A nanobody against a DUF2007 domain-containing protein

The surface we are looking at belongs to a DUF2007 domain-containing protein from Chloroflexota. Our nanobody covers a strand of mixed hydrophobic and acidic residues, along with neighboring helices and loops. Every structure and every effect of a mutation here is computed rather than measured.

Here is the target: MADDWIVLDEVAGMLQAEILRGLLEAQEIPTVLSQEGAGRAIGLTIGTLGSVQILVPSKDQDRARELIDAYYAGGEEMPAE

And here is the starting nanobody: QVQLVESGGGLVQAGGSLRLSCAASGSTVSSGTMGWYRQAPGKQRELVATIYRPGDTEYADSVKGRFTISRDNAKNTVYLQMNSLKPEDTAVYYCRHTEFLRGLTNYYWGQGTQVTVSS

Co-folded model of the target and the binder:
């Protein structure tokens, strides 16, 4: 990821990651999911087991963090725009 | 300044149980990923259990069904409930907090708590 993209968060697997991507892209925030950067299949090294990183453009990071923080706080009231 | 303090370690017989605690200050346990790692003498530190911000958990195959990670946001504390302990679980257990901030990934470690499982 070039200097335009940052890791916003990490989650257990692709199902949860796709949920986060959906809510971010619904607000027009481009989202990349990266599993190759996680510790998949390397059980004896430092890293998470099969985690998925959520990447967004650096310019969107504050808005993206606000969205996922709201989602984690309860989720059901996320805007439907 | 993020600090993590582990407690709850000790000597226990095989088949027994222990609950480890990781009390955080300077950050909240719900603001990033929390994990438990362990290191036996002469071995590499290995991931044991992880709890992510949504509350999802993951476990190393060697501990699935026996260990449970949990998070108490009100007490700013993460726990590792260890049941059916085996001698191979003997290690120093470390808590780690992961923060993503301004495009950087930061890791914070506790000092560890010893768990010794006798046969």

We number sequentially along each chain, without an antibody scheme. Mutations are always in the binder, and each mutant is built on, and compared with, the best design so far.

1. Looking at P54Y+D56G, the predicted verdict is favorable. In CDR2, Y54 lies against the target's V11, Q16 and Y72, as proline does, but adds a hydrogen bond to the backbone of target A12. G56 gives up aspartate's contact with that alanine, and the binder shifts. The new bond may help, as may shedding a negative charge near an acidic surface. We carry both mutations forward.

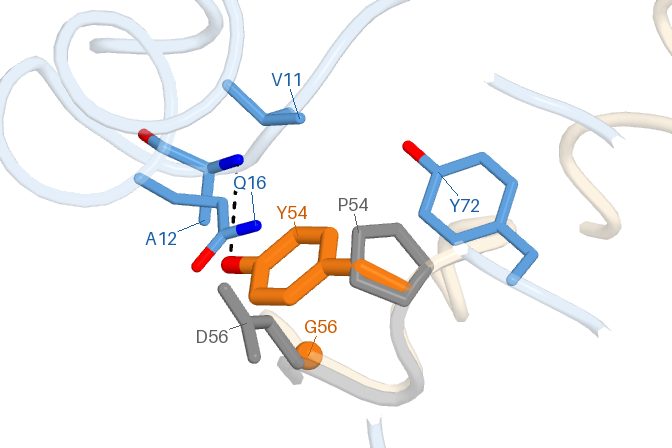
P54Y+D56G beside target V11, A12, Q16 and Y72, with old side chains gray, new ones orange and target residues blue. Only one of the repeated predictions is pictured each time, with dashes for its possible hydrogen bonds; a bond that most other predictions lack is treated as absent in the text.

2. The computed outcome of E58A+R102G is a more stable complex. The binder shifts again, and CDR2 position 58 trades target A12 for target L49, a reasonable neighbor for a nonpolar alanine. In CDR3, position 102 only grazes target Q61, before and after. The contacts point toward position 58, but cannot separate the two effects. Both mutations stay.

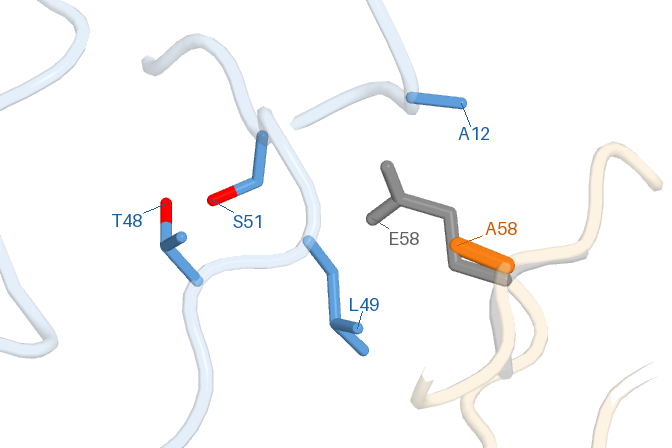
E58A with target A12, T48, L49 and S51.

3. With Y54N+F100L installed, we expect a far inferior binder. Asparagine replaces the tyrosine that reaches the backbone of target A12. Leucine replaces F100 of CDR3, which lies along the target strand from V7 to E10 and hydrogen-bonds through its backbone to target R65. The mutant cannot be placed reliably, so lost aromatic packing is only an inference.

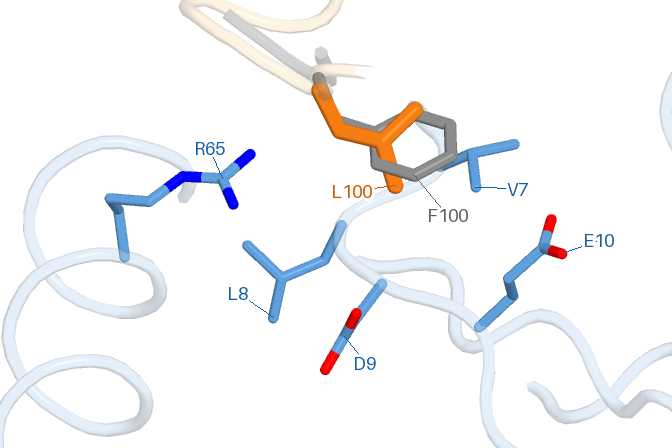
F100L with target V7 through E10 and R65.

4. The binder is altered by F100I+L101V, and its predicted grip is greatly loosened. I100 keeps target V7 and D9 but loses L8, E10 and the bond to R65, while V101 loses a marginal contact with that arginine. The binder moves, and its R53 no longer rests on target D9. A new hydrogen bond from binder Y52 to target S51 does not compensate. A branched side chain probably covers this strand less well than a flat ring.

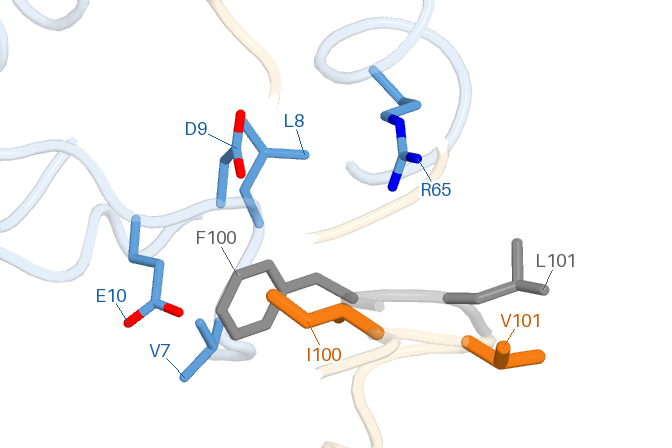
F100I+L101V with target V7 through E10 and R65.

5. Under Y52R+F100A, modelled binding is much worse. In the best design so far, Y52 of CDR2 sits against target E10, V11, A12 and S51. Arginine swaps that ring for a flexible, charged chain, while alanine removes the ring at 100. No dependable arrangement emerges, plausibly because both rings help cover the strand.

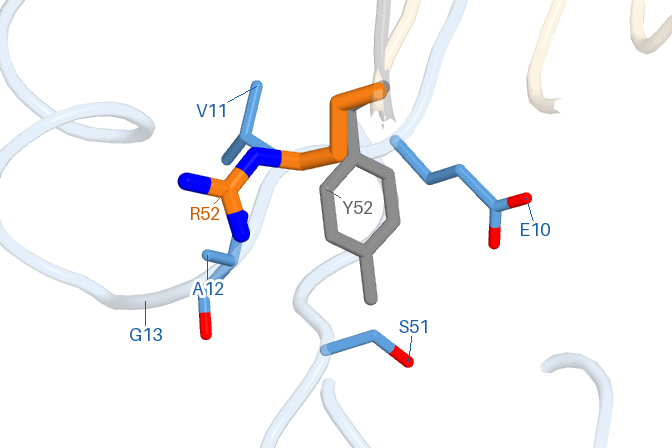
Y52R laid onto the earlier design's pose, with target E10, V11, A12 and S51.

6. From what the model says, T33H+R53Y likely diminishes binding sharply. T33, in CDR1, normally hydrogen-bonds to target E10, while R53, in CDR2, leans on target D9 and Y72 and forms a salt bridge with D69. Tyrosine cannot supply that charge, and histidine may be too bulky for threonine's place. Without a trustworthy structure, either could be responsible.

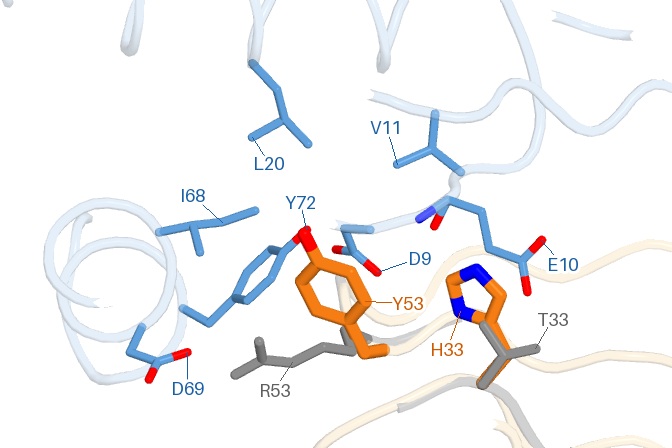
T33H+R53Y laid onto the earlier design's pose, with target D9, E10, D69 and Y72.

7. For Y52N+G103H, the computed verdict is strongly unfavorable. Asparagine offers much less surface than tyrosine to target E10 through A12. In CDR3, the backbone of G103 hydrogen-bonds to target Q61, and adding a side chain might disturb the loop shape that allows this. The mutant's placement is too uncertain to tell us.

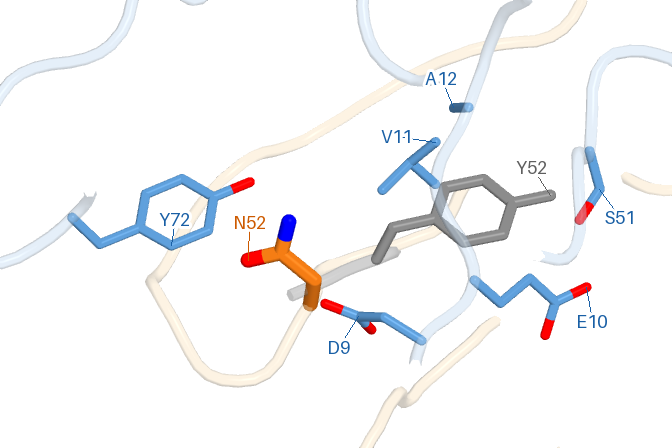
Y52N with target D9 through A12, S51 and Y72.

8. The predicted outcome of Y54P+A58E is a much less stable complex. This restores two starting residues while keeping G56 and G102. P54 still meets target V11, Q16 and Y72, but the bond to the A12 backbone is gone, and E58 brings a charge against target L49 and G50. So Y54, A58 or both appear to matter, and the glycines alone do not sustain the earlier gains.

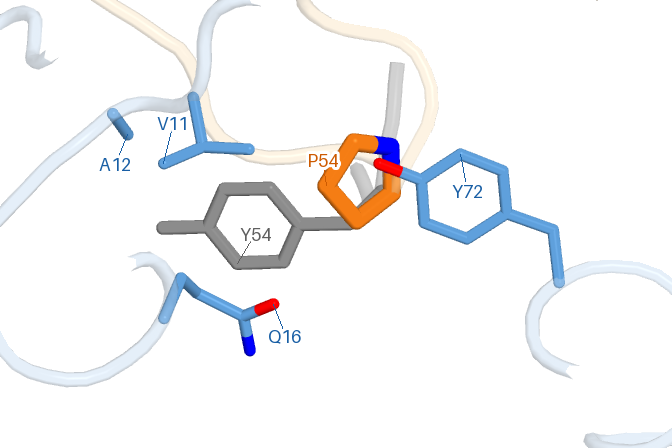
Y54P with target V11, A12, Q16 and Y72.

9. With Y52W+Y59Q installed, the binder is predicted to be inferior. Tryptophan keeps target E10, V11 and A12 but loses S51. Nearby, binder Y54 touches target A12 instead of hydrogen-bonding to it, and binder T33 loses its packing against target E10. Position 59 stays peripheral, brushing target G47 in place of L49. The larger ring may be nudging its neighbors out of position.

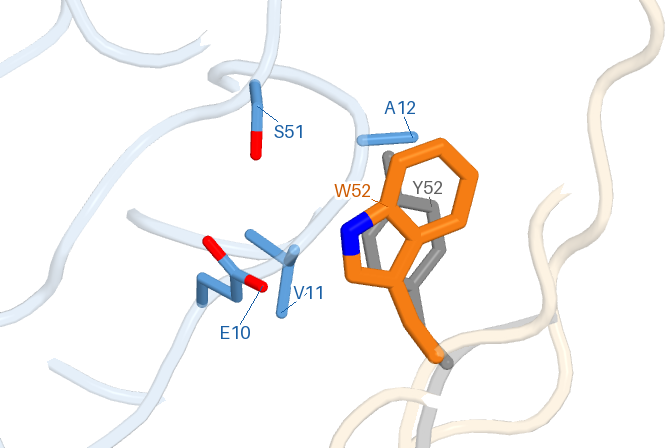
Y52W with target E10, V11, A12 and S51.

10. Alter the binder by R53Q+Y107L, and its modelled grip is far looser. Glutamine is polar but neutral, so it cannot reproduce the salt bridge to target D69. Y107, in CDR3, has no lasting target contact to lose. That makes position 53 the likelier cause, although we have no reliable structure to check.

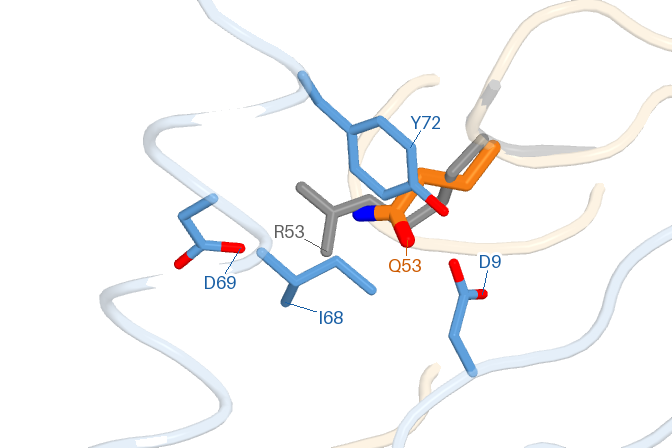
R53Q laid onto the earlier design's pose, with target D9, I68, D69 and Y72.

11. Under A58I+R96H, predicted binding is essentially unaffected. The binder shifts, I58 meets target A12 instead of L49, and H96 loses arginine's faint contact with target T45. Binder Y52 gains a hydrogen bond to target S51. Position 58 seems to have room for a larger nonpolar residue, but without a clear gain we keep A58 and R96.

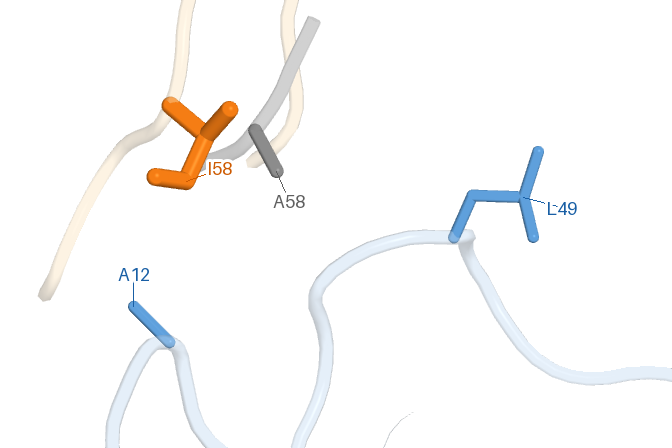
A58I with target A12 and L49.

12. Going by the prediction, Y52F+R53S likely weakens binding a great deal. Phenylalanine keeps the ring at 52, dropping only the hydroxyl. Serine is the more drastic change, lacking both the length to lie against target D9 and Y72 and the charge to pair with D69. No convincing complex emerges, so we cannot clear either mutation.

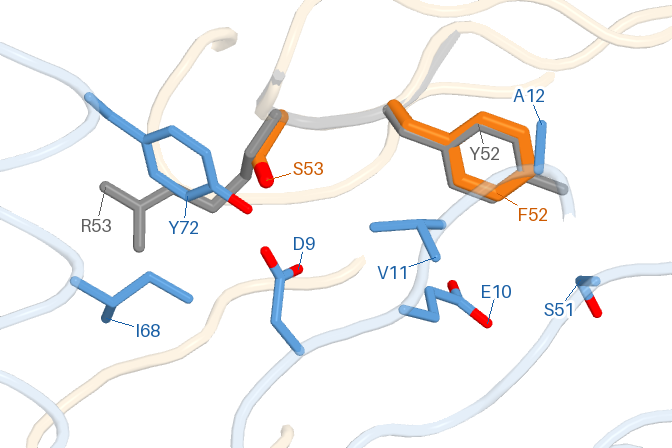
Y52F+R53S laid onto the earlier design's pose, with target D9 through A12, S51 and Y72.

13. Looking at Y52V+R53K, the modelled verdict is heavily unfavorable. Lysine keeps a positive charge for target D69, though not arginine's flat, hydrogen-bonding tip, and valine removes the ring beside target V11 and A12. The binder's placement is unresolved. Keeping the charge at 53 is evidently not enough in this pairing.

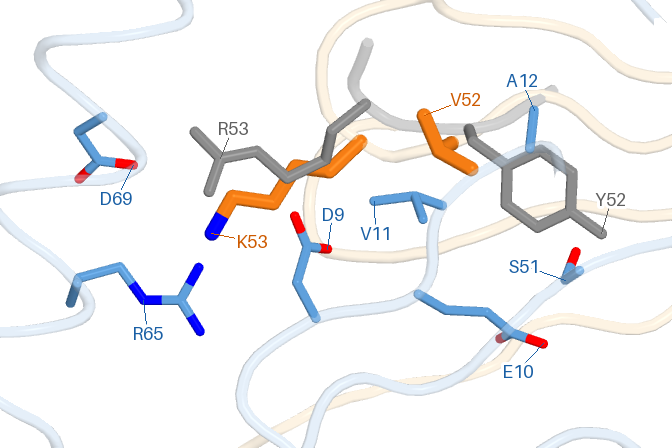
Y52V+R53K with target D9 through A12, S51, R65 and D69.

14. The expected outcome of T33I+F100L is a severely destabilized complex. Isoleucine has no hydroxyl to offer target E10, and leucine lacks the ring that spans target V7 to E10. We have no dependable contacts to inspect. Leucine at 100 has now fared badly with two different partners, which suggests that hydrophobicity alone is insufficient there.

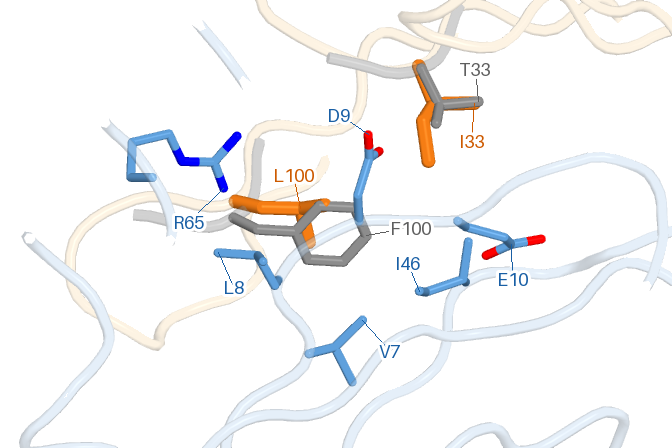
T33I+F100L with target V7 through E10, I46 and R65.

15. With Y54F+R96L in place, the prediction is a much poorer binder. F54 keeps target Y72 but leaves V11, Q16 and the A12 backbone for L20 and Y71. Position 96 skims target I42 instead of T45, and binder Y37 and W109 gain contact with target L44. The tyrosine hydroxyl may be what holds the ring in place, though R96L could contribute to the loss.

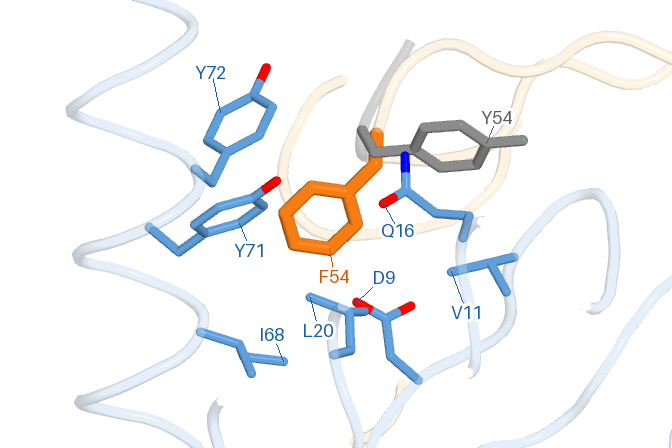
Y54F with target V11, Q16, L20, Y71 and Y72.

16. The binder is altered by Y59L+Y107I, and its computed grip stays about as it was. Position 59 only brushes target L49 with either side chain, and position 107 makes no consistent contact. These two rings seem dispensable, probably because they cover so little of the target. Neither mutation is kept.

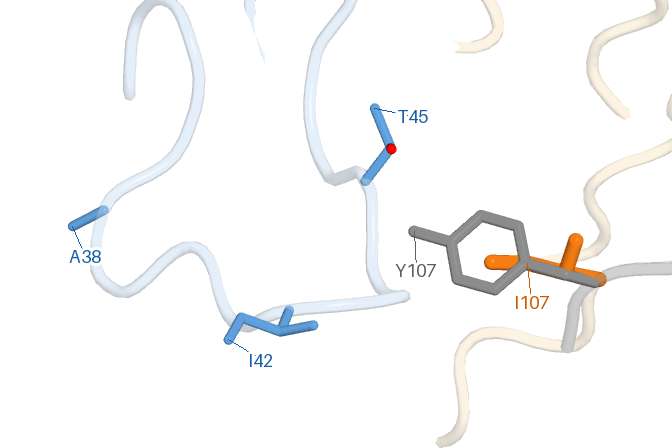
Y107I with target A38, I42 and T45.

17. Under R53H+Y54F, binding is predicted to be far worse. Histidine is shorter than arginine and mostly neutral, making it a poor partner for target D69, while the phenylalanine side chain cannot hydrogen-bond to the backbone of target A12. Losing both polar links would explain the result, but there is no reliable structure to confirm it.

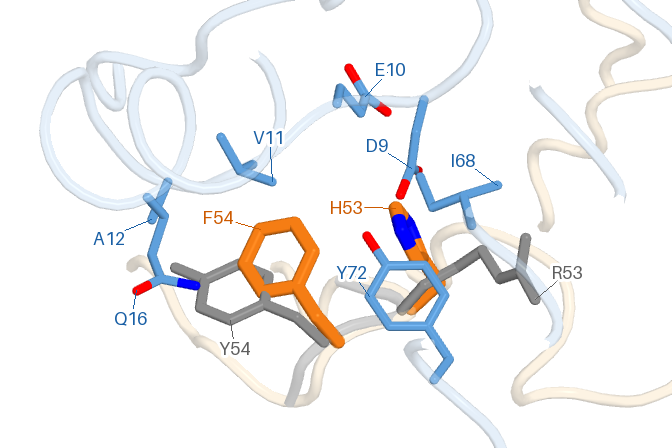
R53H+Y54F laid onto the earlier design's pose, with target D9 through A12, Q16 and Y72.

The best design overall is therefore mutant 2, carrying P54Y+D56G+E58A+R102G. It is predicted to bind far better than the starting nanobody, with moderate confidence in the modelled interface.

Here is its sequence: QVQLVESGGGLVQAGGSLRLSCAASGSTVSSGTMGWYRQAPGKQRELVATIYRYGGTAYADSVKGRFTISRDNAKNTVYLQMNSLKPEDTAVYYCRHTEFLGGLTNYYWGQGTQVTVSS

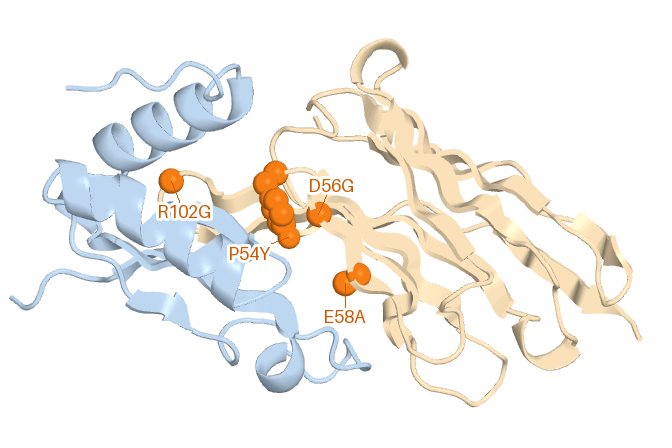
The whole final complex, with the target pale blue, the binder pale orange and the side chains that differ from the start as orange spheres.

So what does this target want? The predictions favor aromatic cover from target V7 to A12, supplied by the binder's F100 and Y52. They favor arginine at 53, pairing with target D69, and tyrosine at 54, reaching the backbone of target A12. Threonine at 33 and glycine at 103 add hydrogen bonds to target E10 and Q61, while the binder's framework residues Y37, Q44 and L47 meet the target loop around I46. Position 58 does well with a nonpolar side chain, glycines are accommodated at 56 and 102, and positions 59 and 107 have some latitude.

Because the mutations come in pairs, each single-position preference remains an inference. With that caution, the predictions argue against trading the ring at 100 for an aliphatic chain, shrinking or enlarging Y52, replacing R53 even with lysine, returning glutamate to 58, or giving up the hydroxyls at 33 and 54.